# Mutating a minibinder against a bacterial transporter

The target was a transporter from Pseudomonadota, possibly just one domain of it. Its site combined a short helix with a set of strands, and offered both hydrophobic and charged side chains.

Target sequence: MKISARNVFEGNISAITAGPVSAEVELTTVGGDRIVGTITQASAASLGLAVGKPAVALVKASSVMVMTDGSDVQLSARNCLAGSVKKYVPGPVSAEVVIGLPGGAEIFASITREAAGDLGIKEGLSATAVIKASSVIIGARR

The starting design was a three-helix minibinder of 63 residues: GYTVEELQEIQDEAMEMVLNGEDEEAIEYLENVIEEVEDEGYDDDEIEDMLDMFEDLIDFLEN

In silico complex, binder last:
């Protein structure tokens, strides 16, 4: 079985915003970094999610997009996490990029070697991790 | 049969396995629980929601 690289964020639920069918759940880490995921309202109830409760957010490295020149661009993705490149590991087809966030969390992105080249990825570069809320798995911690 | 509270505890145990890097163990654990719940049968929407969430976590761990 193949196991993809992943991001694990531990923290507390800081907000739940209910829509007609789904809910957006915001998790805040100890360092203050925020991740938003989308689940159904029924699933949020079944997991017992509530503001103040501990939770975990999981994101595949391949679900993280990287942006470098988007300061005046509005995106539909709920997670636009600005930081800087801490590490860049190019492979033959893909590249691993580690983006450090202000709260101390690190985000691992797996993008193509070509994309990393086009973006000019190098250590110290300002970069934004872009993650769709629907790509975030929210788990309760009891 | 399984109750929603028991499935919530199972989700917590599976998540602990994931946080410890025990992905294959978590997958097997959840797959066994899903099979048991489906074999017993259920007609509770909350149980269905929990099983769907288990399948989402398994898919996450496998892909």
């Amino acid at each position: 079985m193949k196991i993809s690289a992943r991001n694990v964020f531990e923290g507390n639920i800081s907000a739940i915003t209910a829509g007609p069918v789904s809910a957006e759940v915001e998790l805040t880490t100890v360092g203050g970094d925020r991740i938003v995921g989308t689940i159904t309202q029924a699933s949020a109830a079944s997991l017992g999610l509530a503001v103040g409760k501990p939770a975990v957010a999981l994101v595949k490295a391949s679900s993280v997009m990287v942006m470098t020149d988007g300061s005046d661009v509005q995106l539909s993705a709920r997670n636009c996490l600005a930081g800087s490149v801490k590490k860049y590991v190019p492979g033959p087809v893909s590249a691993e990029v580690v983006i450090g966030l202000p709260g101390g969390a690190e985000i691992f992105a797996s993008i193509t070697r070509e994309a990393a080249g086009d973006l000019g990825i190098k250590e110290g570069l300002s970069a934004t991790a872009v993650i769709k809320a629907s790509s975030v798995i929210i788990g309760a911690r009891r | 049969g399984y109750t929603v509270e028991e499935l919530q505890e199972i989700q917590d145990e599976a998540m602990e396995m994931v946080l410890n890097g025990e992905d294959e163990e978590a997958i097997e654990y959840l797959e066994n629980v899903i099979e048991e719940v489906e074999d017993e049968g259920y007609d509770d929407d909350e149980i269905e929601d929990m099983l769907d969430m288990f399948e989402d976590l398994i898919d996450f761990l496998e892909n």

All structures and effects here were computed, not measured. Each mutant was compared with the parent sequence, meaning the best design up to that point.

## 1. E46L

Binder E46, on helix 3, only grazed target S46. Once E46L was in, binding was expected to decrease, so the parent sequence stayed. The mutant could not be placed reliably on the target, leaving no contacts to explain the drop.

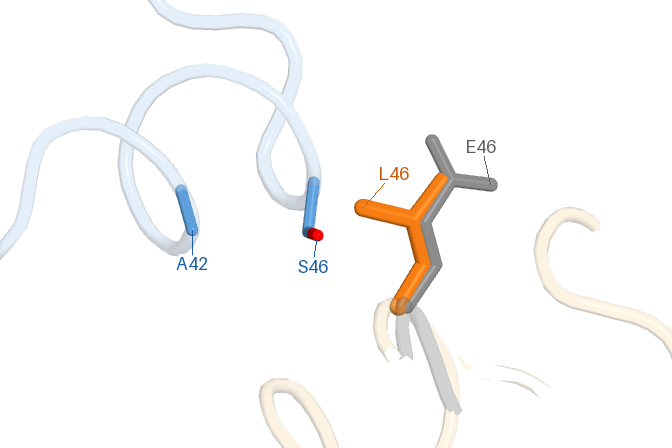
E46L overlaid on the parent pose near target A42 and S46, with the old side chain gray, the new one orange and target residues blue. Here and below, any dashes link polar atoms that lie close in one sampled model; some don't hold up in repeat predictions, and the text doesn't count them.

## 2. E5F/E9D

On binder helix 1, E5 had no steady target contact and E9 brushed target R142. With E5F/E9D, predicted binding went down, and the pair was dropped. The pose was uncertain. An exposed phenylalanine or aspartate's lower helix propensity could have been responsible.

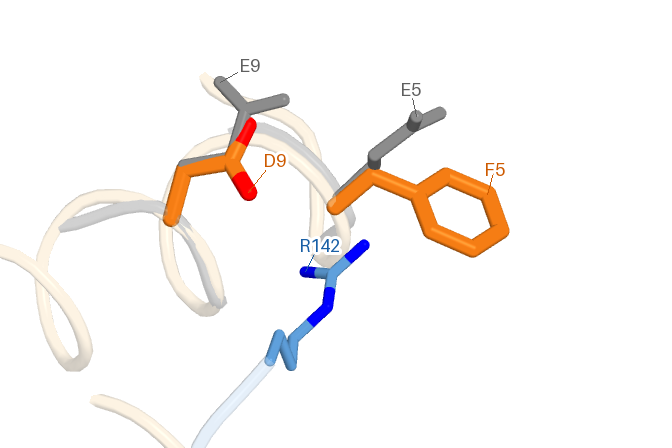
E5F/E9D overlaid on the parent pose, with target R142.

## 3. F60D

Binder F60, on helix 3, nestled against target R6, L58, V59, K60 and I137. After F60D, the binder was predicted to bind more loosely, and F60 stayed. No dependable pose emerged. A short, charged aspartate was probably a poor match for three hydrophobic residues and the aliphatic stems of two basic ones.

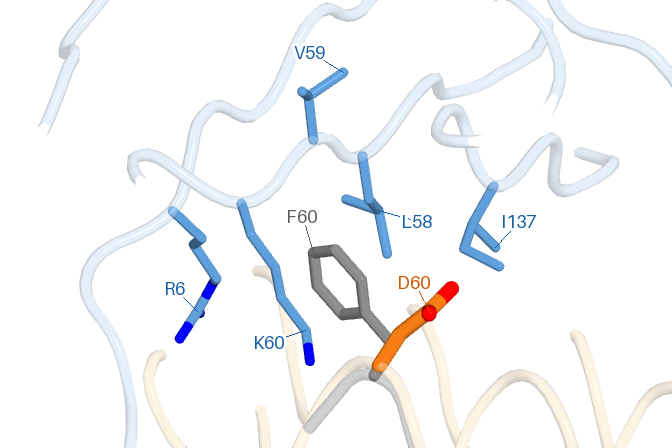
F60D overlaid on the parent pose among target R6, L58, V59, K60 and I137.

## 4. Q8I/N63L

Binder Q8, on helix 1, hydrogen-bonded to the backbone of target S46, while the backbone of the binder's terminal N63 bonded to target K60. In short, Q8I/N63L seemed to hurt predicted binding and was set aside. Its placement was unresolved. Isoleucine cannot make glutamine's side-chain hydrogen bond, but either mutation could have caused the loss.

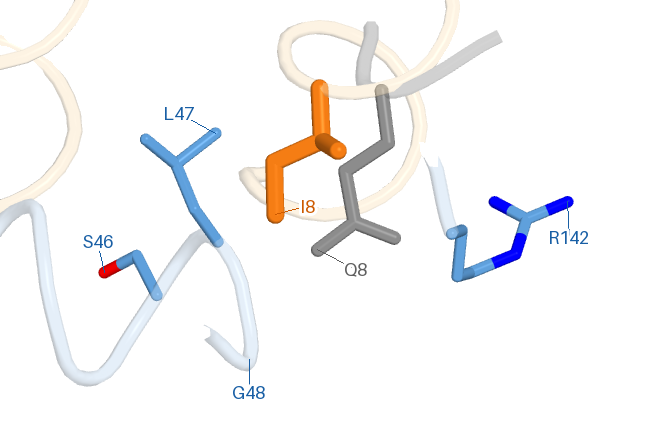
Q8I with target S46, L47, G48 and R142.

## 5. D12E/F60D

Binder D12, on helix 1, lay against target R142 in a salt bridge, and binder F60 covered the patch around target L58. Given D12E/F60D, the mutant was expected to fall short of the parent sequence and was discarded. It had no reliable pose. Since F60D had already lost alone, this said little about D12E.

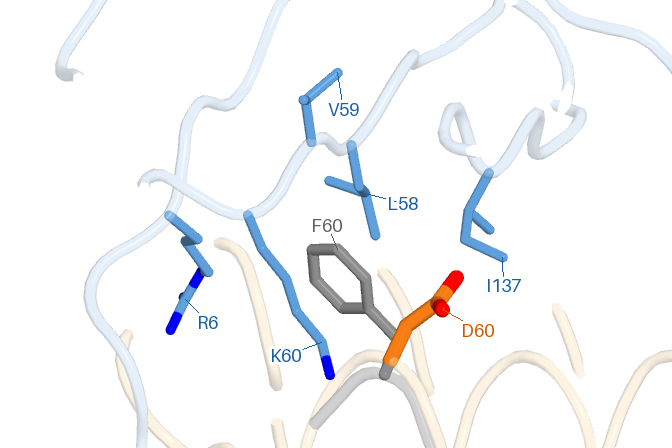
F60D from the double mutant, overlaid on the parent pose with target R6, L58, V59, K60 and I137.

## 6. F60H

The binder's F60 ring touched five residues on the target's strands. Once histidine replaced it, binding was expected to decrease, and the mutation was not kept. The complex was not modelled with confidence. A smaller, more polar ring apparently could not stand in for phenylalanine.

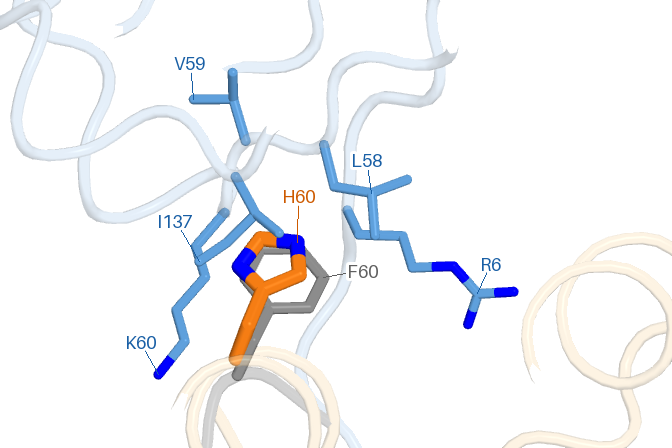
F60H overlaid on the parent pose among target R6, L58, V59, K60 and I137.

## 7. E62H

Binder E62, at the end of helix 3, had no consistent partner on the target. With E62H, predicted binding stayed put, as did the parent sequence. Histidine found no steady partner either, although binder N63 gained packing against target K60. Position 62 probably lay outside the working interface.

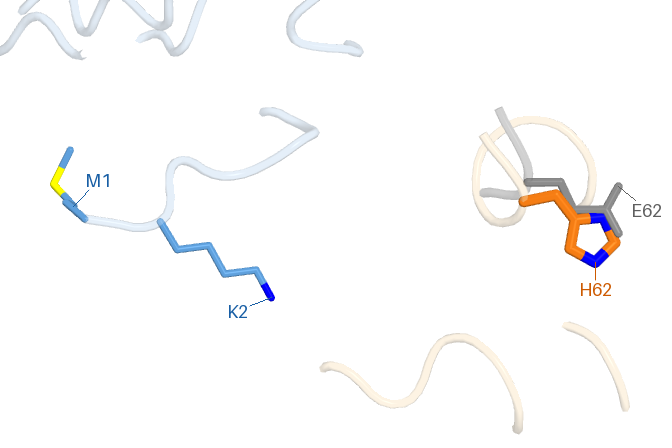
E62H with target M1 and K2.

## 8. F60Q

Binder F60 gave target L58, V59 and I137 a broad nonpolar partner. After F60Q, the binder was predicted to hold more loosely, so phenylalanine remained. No clear binding mode emerged. Glutamine is neutral, which suggested that aspartate's charge had not been the whole problem.

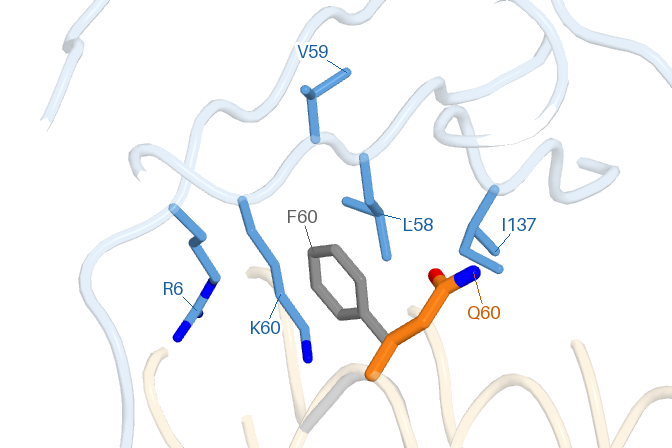
F60Q overlaid on the parent pose among target R6, L58, V59, K60 and I137.

## 9. N63W

Binder N63 reached target K60 through a backbone hydrogen bond. The quick read on N63W was that it hurt predicted binding, and it was dropped. The pose was unreliable. Tryptophan has the same backbone, so the old contact did not explain the result, though bulk may have mattered.

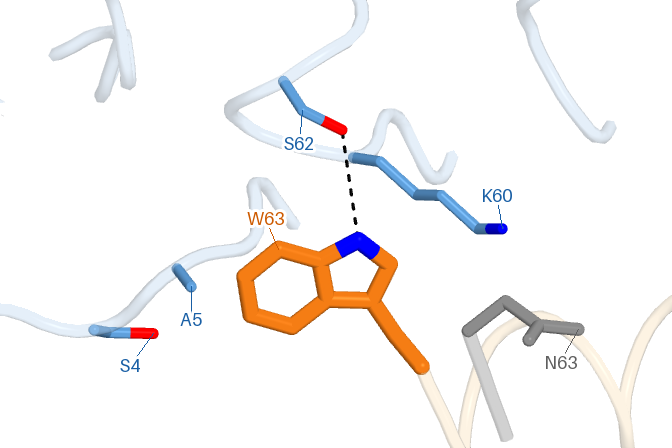
N63W with target S4, A5, K60 and S62.

## 10. F60M

Binder F60 rested among the target's strand residues, including L58 and I137. Given F60M, the mutant was expected to bind less well than the parent sequence, which was retained. It lacked a trustworthy pose. Methionine is hydrophobic but flexible, so the patch probably favored the shape of a flat ring as well as its nonpolar character.

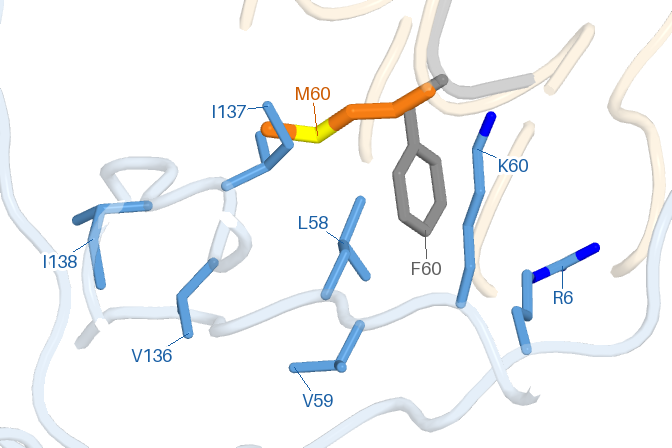
F60M overlaid on the parent pose with target R6, L58, V59, K60, V136, I137 and I138.

## 11. D12Y

Binder D12 had a single partner, target R142, which it met through packing and a salt bridge. Once D12Y was in, binding was expected to increase greatly, and this mutant became the parent sequence.

Y12 gave up the salt bridge but lay along target A140, R141 and R142. Elsewhere, binder V4 met target S46, and binder Q8 gained packing against target L47 and a hydrogen bond to its backbone. Binder M53 lost contact with target S43. Aromatic rings pack well against arginine, and the wider contact probably outweighed an exposed charge pair.

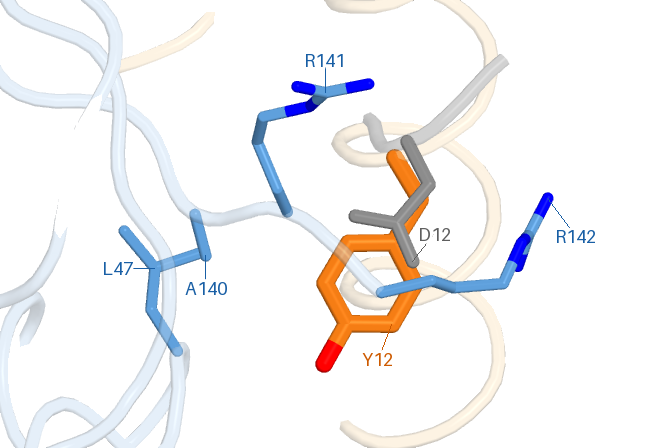
D12Y with target L47, A140, R141 and R142.

## 12. F60R

In the new parent sequence, binder F60 kept its five neighbors, and its backbone also hydrogen-bonded to target K60. With F60R, predicted binding went down sharply, and the mutation was rejected. No convincing pose remained. Arginine presumably put charge on a hydrophobic patch already flanked by the target's positive R6 and K60.

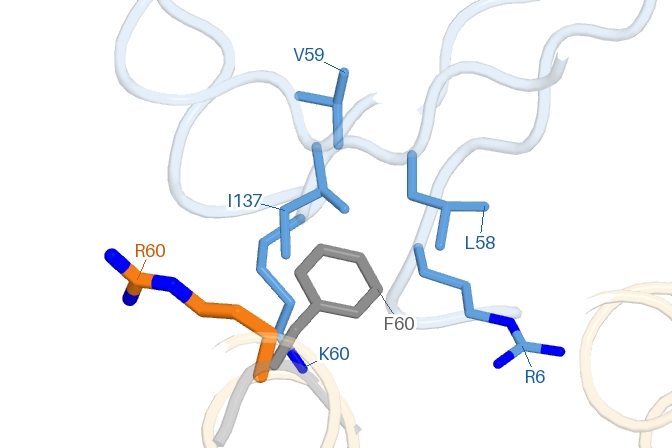
F60R overlaid on the parent pose among target R6, L58, V59, K60 and I137.

## 13. V4E

Binder V4, early in helix 1, leaned on target S46. After V4E, the binder was predicted to bind about as before, so valine stayed. Glutamate hydrogen-bonded to the same serine, apparently an even trade for the packing.

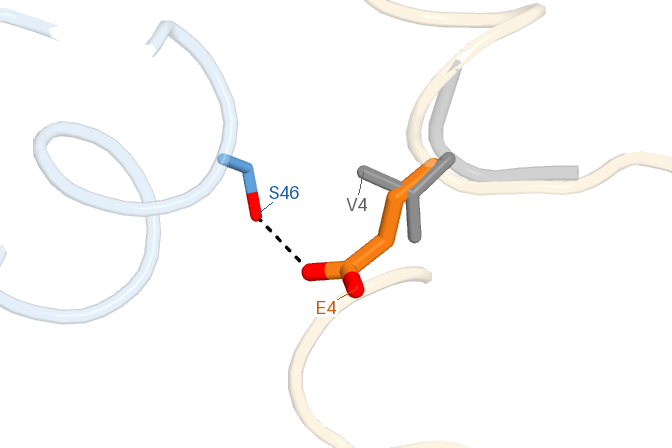
V4E with target S46.

## 14. E46L/D49A

On binder helix 3, E46 skimmed target S46 and D49 sat against target A42. In brief, E46L/D49A seemed to help predicted binding, and both mutations joined D12Y in the parent sequence.

Binder L46 and A49 both contacted target A42, and the L46 backbone hydrogen-bonded to target S46. Binder M53 regained target S43, while binder Q8 let go of target L47 and binder V18 of target L58. Replacing two acids with nonpolar residues plausibly suited this uncharged face of the target helix. E46L alone had lost in the starting design, so its effect may have depended on D49A or D12Y, or D49A may have supplied the gain.

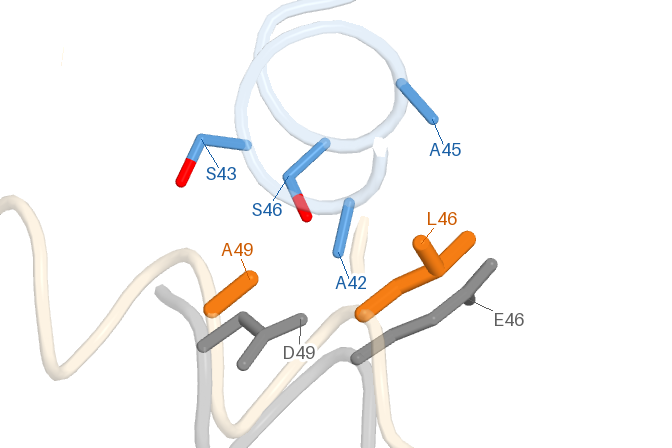
E46L/D49A with target A42, S43, A45 and S46.

## 15. V18A/M53R

The backbone of binder V18, on helix 1, bonded to target R6, and binder M53, on helix 3, lay against target S43 and L47. Given V18A/M53R, binding was expected to fall far short of the parent sequence, which stood. The mutant had no settled pose. Burying arginine beside target L47 was a plausible cause, though the lost valine could also have mattered.

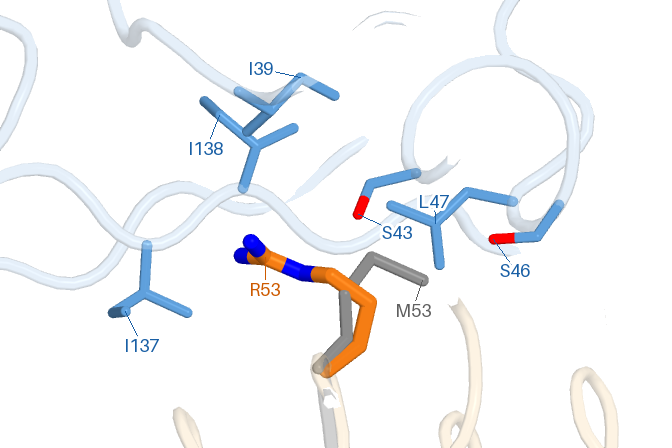
M53R with target I39, S43, S46, L47, I137 and I138.

## 16. G21E

Binder G21, in the loop after helix 1, made only glancing contact with target R6. Once G21E was in, binding was expected to stay level, and glycine was kept. Glutamate hardly reached the arginine either, so a nearby opposite charge was apparently not enough to form a salt bridge.

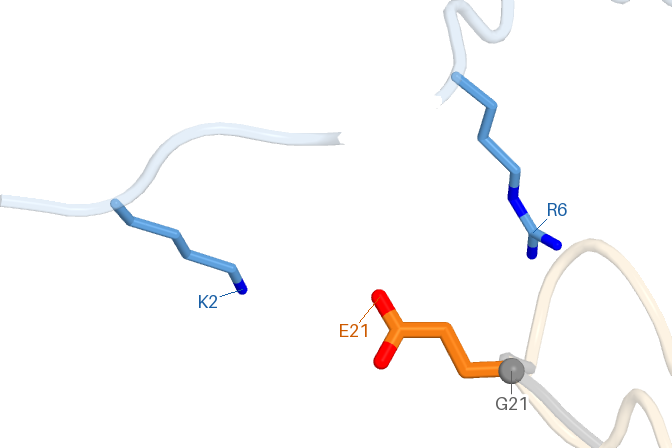
G21E with target K2 and R6.

## 17. D56I/F60M

Binder D56, on helix 3, grazed target I137, part of the patch under binder F60. With D56I/F60M, predicted binding went down steeply, and neither mutation was kept. The binder could not be confidently positioned. F60M had lost earlier on its own, and an extra hydrophobic residue one turn away evidently did not rescue it.

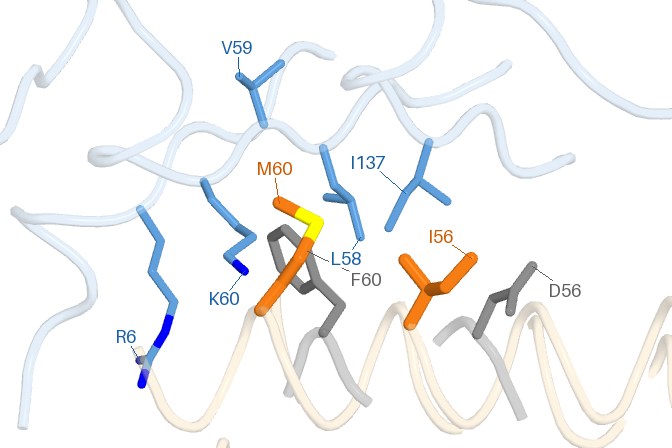
D56I/F60M with target R6, L58, V59, K60 and I137.

## 18. Y12Q/D23S

Binder Y12 covered target A140, R141 and R142, and binder D23, on helix 2, formed a salt bridge with target R6. After Y12Q/D23S, the binder was predicted to bind more loosely, leaving the parent sequence unchanged.

Q12 kept target A140 and R141 but lost R142, and S23 had no steady contact. The backbones of binder F60 and N63 also lost their bonds to target K60. Binder Q8 regained packing with target L47, and the backbone of binder L61 bonded to target R6, but these apparently did not compensate. The blame could not be divided between the two mutations.

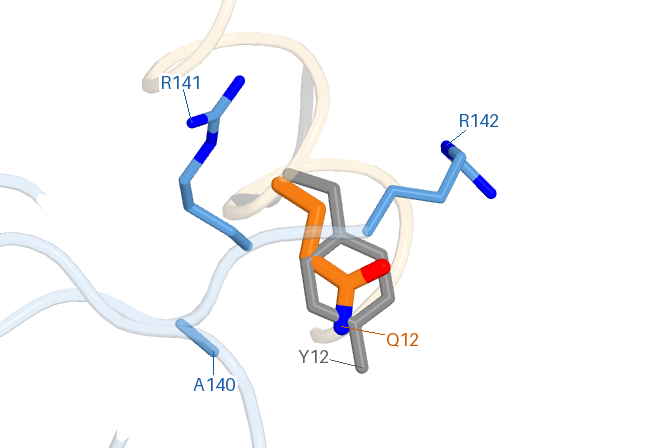
Y12Q with target A140, R141 and R142.

## 19. D23W/D59W

Binder D23 paired with target R6, while binder D59, on helix 3, just reached target K60. The short verdict on D23W/D59W was that it badly hurt predicted binding, and it was discarded.

W23 rested on target R6, and W59 on target K60 and I137. The backbone of binder F60 gained a bond to target R6, while binder M15 lost target L58. The added packing probably could not make up for removing two acids near basic residues, although the contacts did not fully explain so large a drop.

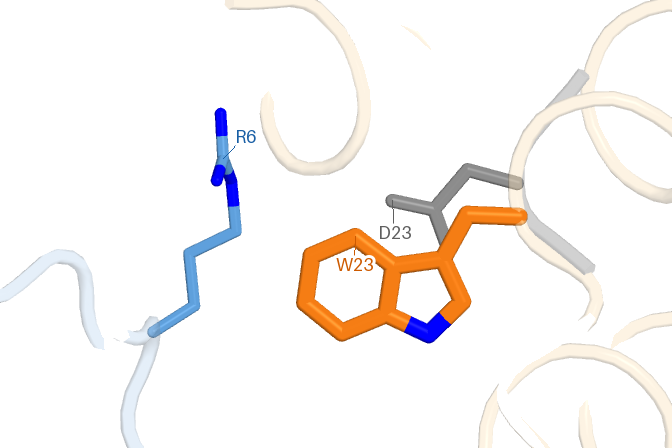
D23W with target R6.

## What the target wants from a binder

The best design was D12Y/E46L/D49A, which had a confidently modelled interface and was predicted to bind far better than the start.

Final sequence: GYTVEELQEIQYEAMEMVLNGEDEEAIEYLENVIEEVEDEGYDDDLIEAMLDMFEDLIDFLEN

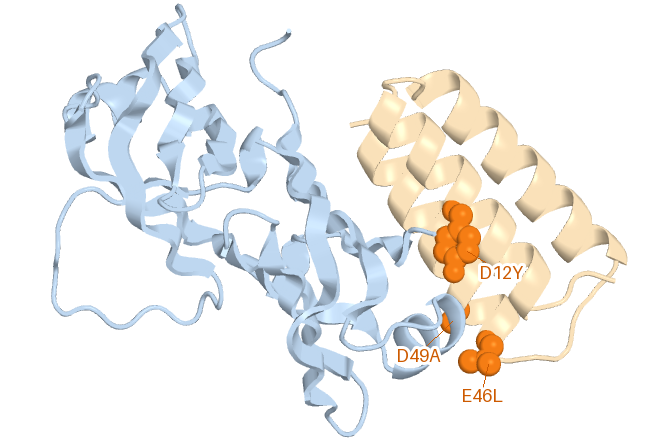
The final complex, with the target pale blue, the binder pale orange and side chains that differ from the start as orange spheres.

The predictions favored two aromatic anchors on the binder. One was phenylalanine at 60, on the patch around target L58 and I137, where aspartate, histidine, glutamine, methionine and arginine all did worse. The other was tyrosine at 12, along target A140 to R142. Facing target A42, the favored pair was leucine at 46 with alanine at 49, supported only as a combination.

Around these, the best model kept nonpolar binder residues M15 and L19 on the target's strands, and M50 and M53 on its helix. Binder acids E9, E16 and D23 paired with target R142, R141 and R6, respectively. None of these binder positions was mutated alone, so their individual weight remained uncertain.

The predictions argued against replacing binder F60 or putting a large hydrophobic residue at 63. With less certainty, since the evidence came from double mutants, they also disfavored arginine at 53 and giving up the acid at 23. The substitutions tried at binder positions 4, 21 and 62 made little predicted difference.